Reading the interface between a minibinder and a barstar family protein

The target is a barstar family protein from an unclassified Crossiella, and the sequence used here may be one domain of a larger protein. The site is a patch of helix and adjoining loop that mixes acidic, polar and aromatic side chains. The binder is a helical miniprotein of 85 residues.

Target sequence: MTAVEHVVDGSELRTKRAVLQAFARALSFPDYFGANLDALYDCLTDLSWLPDGAHRLHWTHAEVLRRSDPAAFAGISEVLADAVAANPRLTVQVSA

Starting binder sequence: SLEEEIRRDAEELIRMIHSGASLEEVEEAFNEFRKKWYERIDEALEQNGGNEQAEEVKAFREVVREEVERLKRLIEEREERERRQ

On the target, D31, Y32, G34, A35 and N36 lie in loops, while K16, L37, D38, A39, D42 and T45 lie in helices. The starting binder faces this patch with its second and third helices and the loop between them. All structures and outcomes here come from computation, and none from experiment. Each step makes its swaps on the incumbent, the best design up to that point, and is compared with it.

Step 1. The swaps are R to E at position 34 and I to V at position 41, both in the binder's second helix. R34 lies against target Y32, hydrogen-bonds to it and forms a salt bridge with target D42, while I41 rests on target D38. In this model, the pair appears to leave the binder far worse at binding the target, and the incumbent stays. No reliable placement of the variant emerges. Putting a negative charge beside target D42 is the likely problem, though the shorter side chain at 41 may contribute.

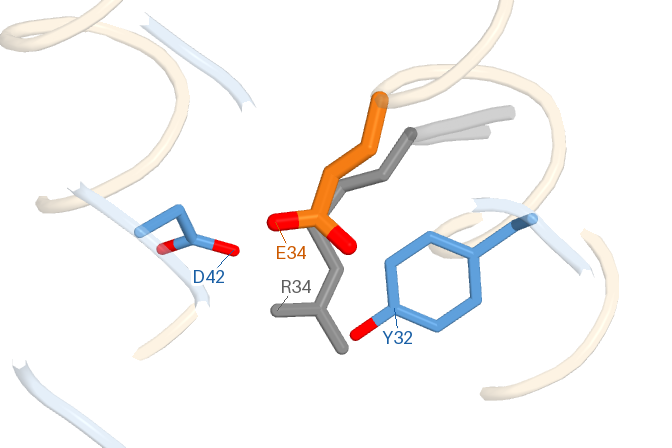
R to E at position 34 near target Y32 and D42, with the old side chain gray, the new one orange and the target's residues blue. These views use one predicted model apiece and draw its polar contacts as dashes; the discussion ignores those that don't recur across predictions.

Step 2. The swap is R to G at position 34, removing the side chain that reaches target Y32 and D42. The predicted effect on binding, judged against the incumbent, is a reduction, so the swap is dropped. Glycine only grazes Y32, and the binder shifts. Binder F30 now meets Y32, N31 meets target D31, and K35 trades its packing on Y32 for a backbone hydrogen bond. Meanwhile binder D42 stops packing on target N36, and E52 loses its salt bridge to target K16. The arginine seems to help hold the binder in register, and glycine may also loosen the helix.

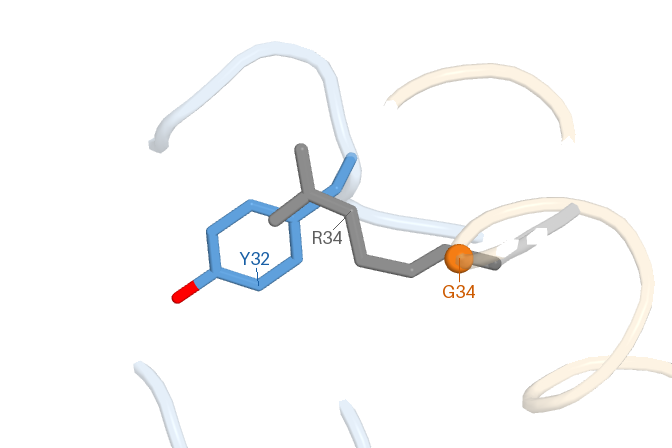
R to G at position 34 beside target Y32, with the old binder laid onto the new pose.

Step 3. The swaps are N to Y at position 31 in the second helix and R to M at position 65 in the third. N31 touches target Y32, and R65 makes a salt bridge with target D38. The variant is predicted to engage the target less strongly than the incumbent, and is set aside. Y31 still touches Y32 and adds hydrogen bonds to target D31, including its backbone. M65 rests on D38 without pairing with its charge. Binder D42 gains contact with target A35, while binder Y38 comes off target D38. The bulkier ring or the lost charge could be responsible, and this step cannot separate them.

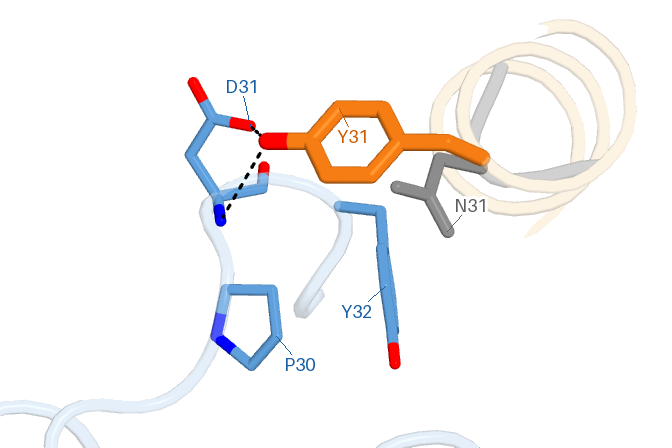
N to Y at position 31, with target P30, D31 and Y32.

Step 4. The swaps are Y to L at position 38 and I to Q at position 41. Binder Y38 sits centrally against target Y32, D38, A39 and D42, hydrogen-bonding to D42 and, through its backbone, to N36. I41 leans on target D38. According to the prediction, the variant binds far worse than the incumbent, which stands. L38 touches the same neighbors but makes neither hydrogen bond. Q41 keeps the contact with D38 and adds a hydrogen bond, binder R34 gains a salt bridge to target D46, and R65 reaches target Y41. These additions apparently cannot make up for the tyrosine, although the glutamine may carry a cost of its own.

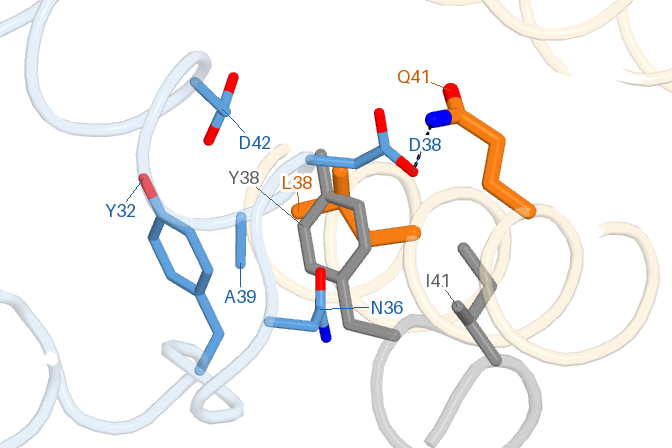
Y to L at position 38 and I to Q at position 41, with target Y32, N36, D38, A39 and D42.

Step 5. The swap is F to I at position 60 in the third helix, where the phenylalanine has no consistent contact with the target. In this model, it appears to leave the binder better at binding, and the variant becomes the incumbent. I60 makes no consistent contact either, so the contacts do not explain the gain. A smaller hydrophobic side chain might let the binder's helices settle differently, but that is conjecture.

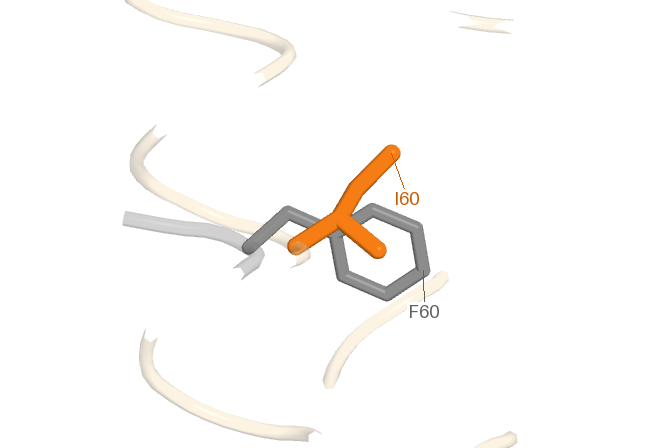
F to I at position 60, with no target residue close enough to be drawn.

Step 6. The swap is D to Y at position 42 in the second helix. In the incumbent, this aspartate nestles against target G34 and N36, hydrogen-bonding to N36 and to the backbone of A35. The computed effect on binding is a large reduction, and the swap is dropped. Y42 merely brushes target R17 and A35, the hydrogen bonds disappear, and binder I41 loses a contact with N36. The ring is probably too large to sit where a short polar group meets this loop.

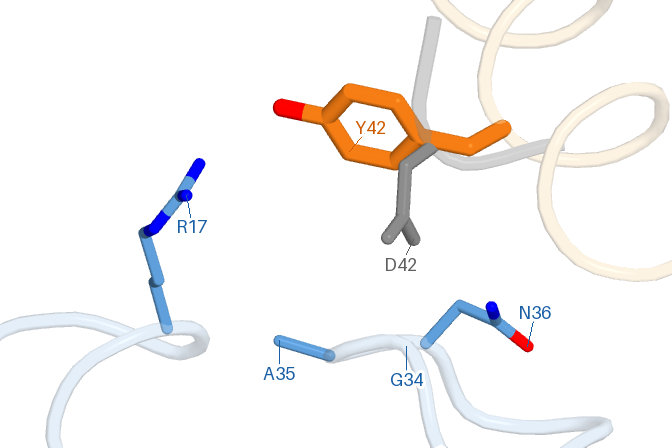
D to Y at position 42, with target R17, G34, A35 and N36.

Step 7. The swaps are R to L at position 34 and E to R at position 46, both in the second helix. R34 holds target Y32 and D42, and E46 forms a salt bridge with target R17. The variant is predicted to engage the target far less strongly than the incumbent, and is not kept. L34 still lies on Y32 but offers no hydrogen bond or charge, and R46 finds no lasting partner. Each swap removes a salt bridge, and R46 may also be repelled by R17, so both plausibly contribute.

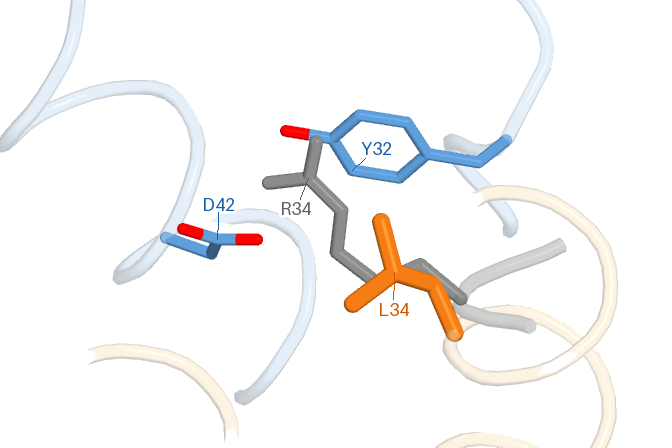
R to L at position 34, with target Y32 and D42.

Step 8. The swaps are D to N at position 42 and A to V at position 44. Binder D42 touches target G34 and N36 and hydrogen-bonds to N36 and the A35 backbone, while A44, in the same helix, has no regular target contact. According to the prediction, the variant binds better, and it becomes the incumbent, carrying both swaps along with I60. N42 keeps its packing and hydrogen bond with N36 and now bonds to the backbone of G34 instead of A35. V44 stays out of contact, and binder I41 and E52 lose touch with target N36 and L37, respectively. An amide can donate to a backbone carbonyl and brings no negative charge to an acidic site, which may explain the gain, but the valine could share the credit.

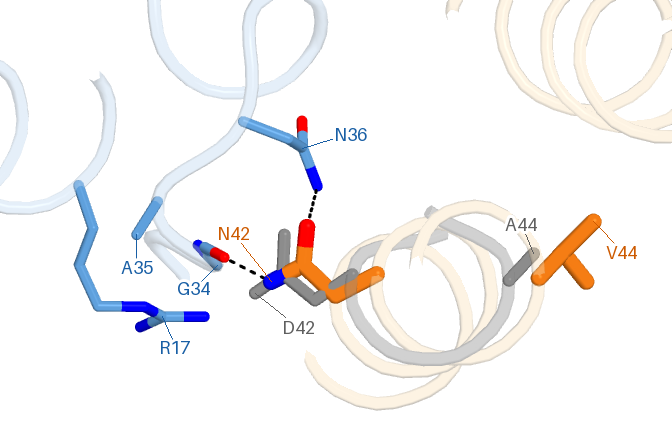
D to N at position 42 and A to V at position 44, with target R17, G34, A35 and N36.

Step 9. The swaps are M to L at position 16 in the first helix and R to K at position 78 in the third. Neither original residue has a persistent contact with the target. In this model, the pair appears to leave the binder about as good at binding as before, and the incumbent stays. The new residues also remain out of contact, and a neutral result is unsurprising for conservative swaps away from the interface.

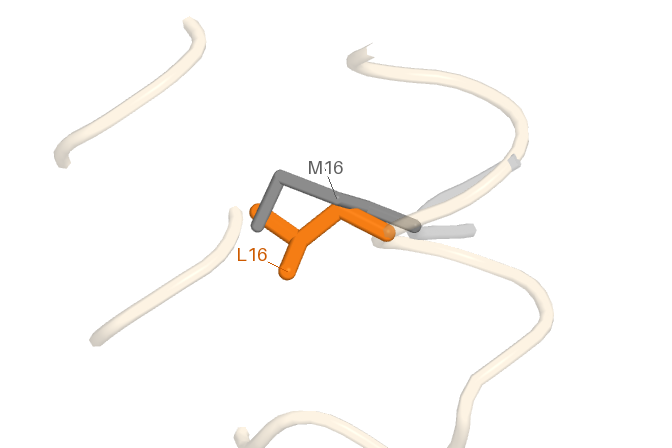
M to L at position 16, with no target residue close enough to be drawn.

Step 10. The swap is N to Q at position 42, where the asparagine sits on target N36 and hydrogen-bonds to it and to the G34 backbone. The predicted effect on binding is a large reduction, so N42 stays. Q42 only skims target A35 and N36 and makes neither hydrogen bond. The amide is the same, but an extra methylene presumably carries it past its partners. Taken with the tyrosine result, this suggests a tight limit on length.

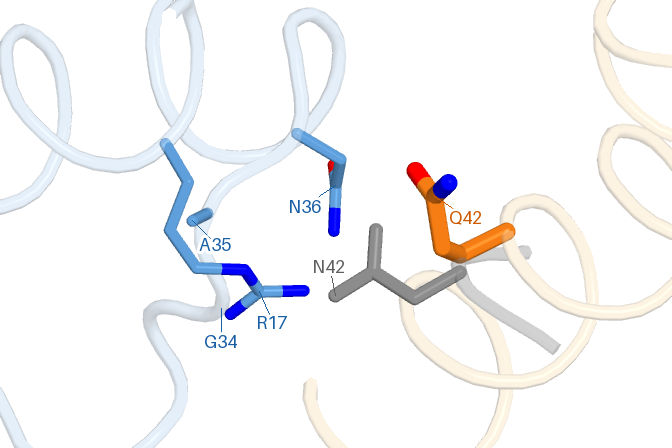
N to Q at position 42, with target R17, G34, A35 and N36.

Step 11. The swap is R to K at position 34, the residue that spans target Y32 and D42. The variant is predicted to engage the target about as strongly as the incumbent, which keeps its arginine. K34 reproduces the packing and hydrogen bond with Y32 and the salt bridge with D42. What seems to matter is a long side chain with a positive tip, and either residue supplies that.

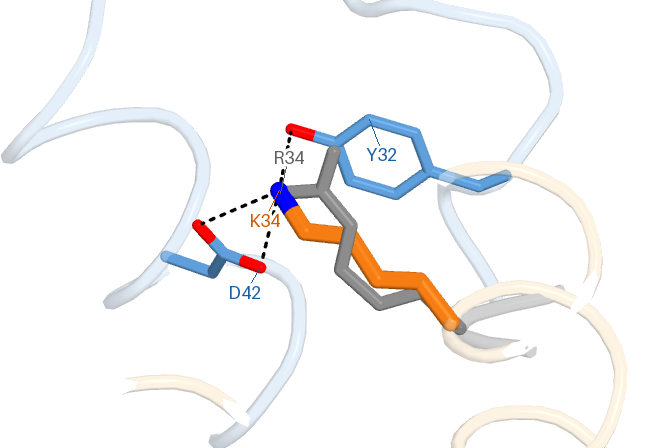
R to K at position 34, with target Y32 and D42.

Step 12. The swap is Y to F at position 38. The tyrosine lies against target Y32, D38, A39 and D42, with hydrogen bonds to D42 and, from its backbone, to N36. According to the prediction, the variant binds far worse than the incumbent, and it is discarded. F38 preserves the packing and the backbone bond, losing only the hydrogen bond to target D42. Since the swap removes just the hydroxyl, that bond looks central. Without it, the carboxylate is probably left beside a nonpolar ring that cannot satisfy it.

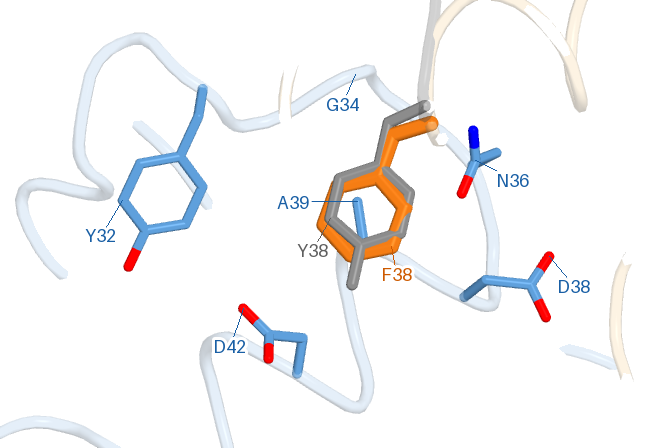
Y to F at position 38, with target Y32, G34, N36, D38, A39 and D42.

Step 13. The swaps are R to Q at position 61 and K to I at position 72, both in the third helix. R61 lies on target D38 and pairs with its charge, and K72 forms a salt bridge with target D42. In this model, the pair appears to leave the binder no better or worse at binding, and the incumbent is retained. Q61 keeps the packing and hydrogen-bonds to D38, while I72 hardly reaches D42. These salt bridges seem dispensable, perhaps because glutamine remains a polar partner for D38 and binder R34 and Y38 already serve target D42.

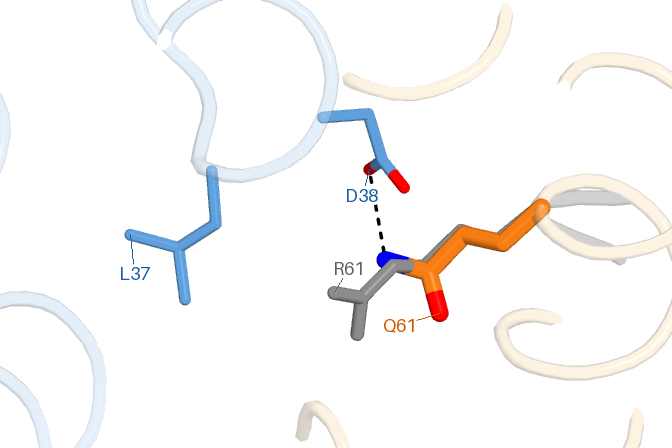
R to Q at position 61, with target L37 and D38.

Step 14. The swaps are Y to F at position 38 and L to I at position 45. Y38 makes its central contacts, including the hydrogen bond to target D42, while L45, further along the helix, grazes target K16. The computed effect on binding is a large reduction, and neither swap is kept. F38 retains the backbone bond to target N36 and touches D38, A39 and D42, but loses Y32 as well as the hydrogen bond to D42. I45 has no lasting contact. Step 12 suggests the missing hydroxyl is enough to explain this.

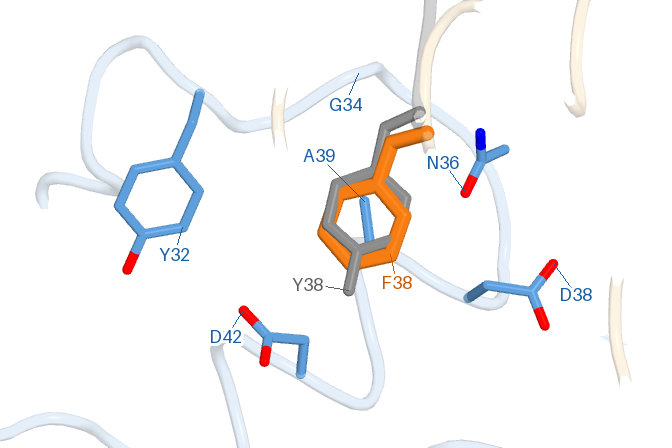
Y to F at position 38, with target Y32, G34, N36, D38, A39 and D42.

Step 15. The swaps are R to L at position 34 and K to T at position 72. Both original residues form salt bridges with target D42, and R34 also holds target Y32. The variant is predicted to engage the target far less strongly, leaving the incumbent in place. Its position on the target is too uncertain for contacts to be read. Losing K72 is tolerated in step 13, which points toward position 34, though removing both positive partners of D42 together may compound the cost.

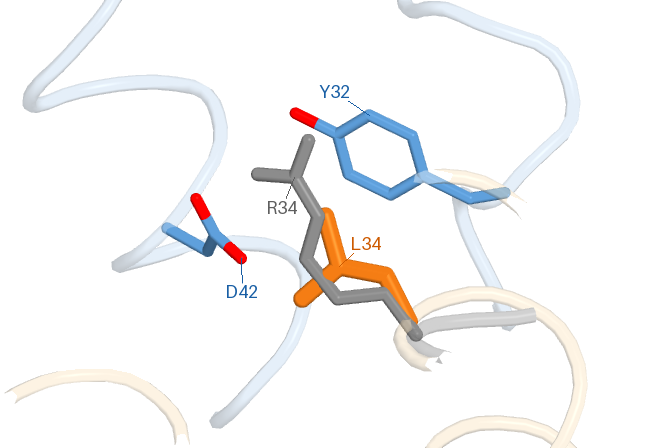
R to L at position 34 near target Y32 and D42, with the variant laid onto the earlier design's pose.

Step 16. The swap is N to Y at position 31, this time alone, where the asparagine rests on target Y32. According to the prediction, the variant binds worse than the incumbent, and N31 stays. Y31 lies against both target D31 and Y32, without the hydrogen bonds of step 3. The contacts give no clear cause, but the tyrosine evidently has a cost by itself and may account for that earlier result too.

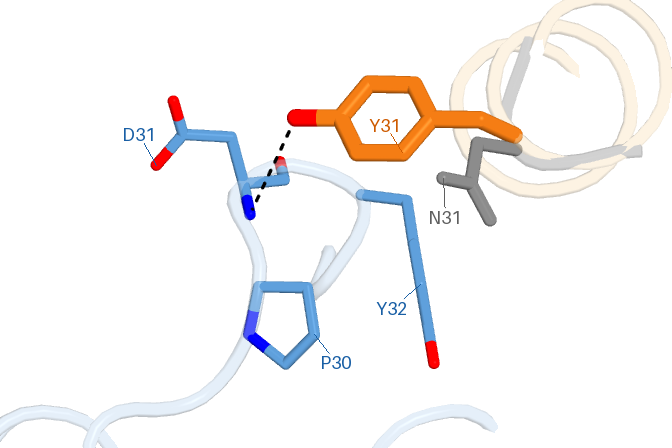
N to Y at position 31, with target P30, D31 and Y32.

Step 17. The swaps are R to S at position 34 and Y to F at position 38. Both original side chains lie on target Y32 and make polar contacts with target D42. In this model, the pair appears to leave the binder far worse at binding, and it is dropped. S34 touches only Y32, and F38 keeps its packing but no hydrogen bonds. The binder shifts, breaking the hydrogen bond from N42 to target N36 and the salt bridge from E52 to target K16. Losing the grip on target D42 probably unsettles these more distant contacts.

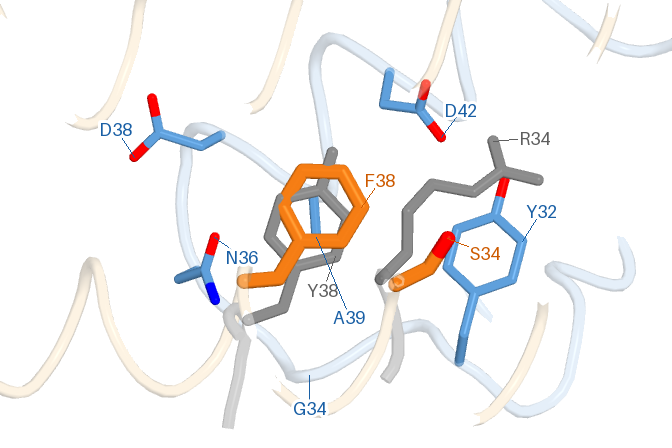
R to S at position 34 and Y to F at position 38, with target Y32, G34, N36, D38, A39 and D42.

Step 18. The swaps are R to L at position 34 and Y to G at position 38. Between them, the original residues cover target Y32, N36, D38, A39 and D42. The predicted effect on binding is a large reduction, and the incumbent stands. No dependable bound arrangement is found. The charge, the hydroxyl and the ring are all gone, which likely leaves too little to locate the helix on the target.

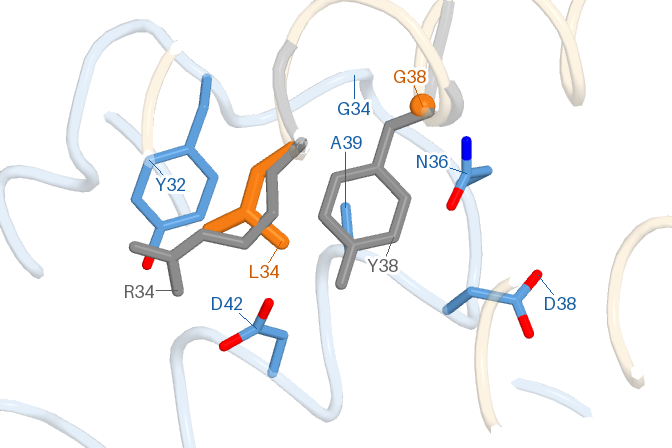
R to L at position 34 and Y to G at position 38 near target Y32, N36, D38 and D42, with the variant laid onto the earlier design's pose.

The best design overall is the one from step 8, carrying F to I at position 60, D to N at position 42 and A to V at position 44. It is predicted to bind far better than the starting design, and its interface is modelled with confidence.

Final binder sequence: SLEEEIRRDAEELIRMIHSGASLEEVEEAFNEFRKKWYERINEVLEQNGGNEQAEEVKAIREVVREEVERLKRLIEEREERERRQ

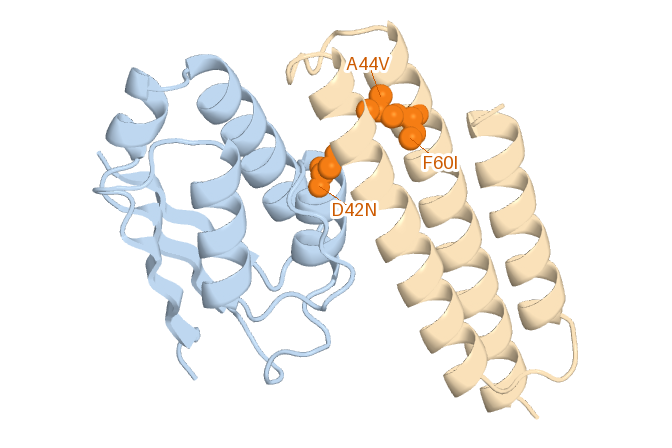
The final complex, with the target pale blue, the binder pale orange and the side chains that differ from the start shown as orange spheres.

For this target, the predictions favor an interface carried by binder positions 34, 38 and 42, along one face of the second helix. Position 34 wants arginine or lysine, long enough to lie on target Y32 and pair with target D42. Position 38 wants tyrosine, with its ring against target Y32, D38 and A39 and its hydroxyl on D42. Position 42 wants a short polar side chain that hydrogen-bonds to target N36 and the neighboring loop backbone. Asparagine is the choice in the best design, though its gain comes together with V44.

Around that core, the predictions favor asparagine over tyrosine at 31 and isoleucine over phenylalanine at 60, even though position 60 has no consistent target contact. The salt bridges from R61 and K72 appear more negotiable. The changes to avoid are losing the positive charge at 34, losing the hydroxyl at 38 and lengthening the side chain at 42. In these models, new contacts around the edge do not make up for the polar interactions at the center.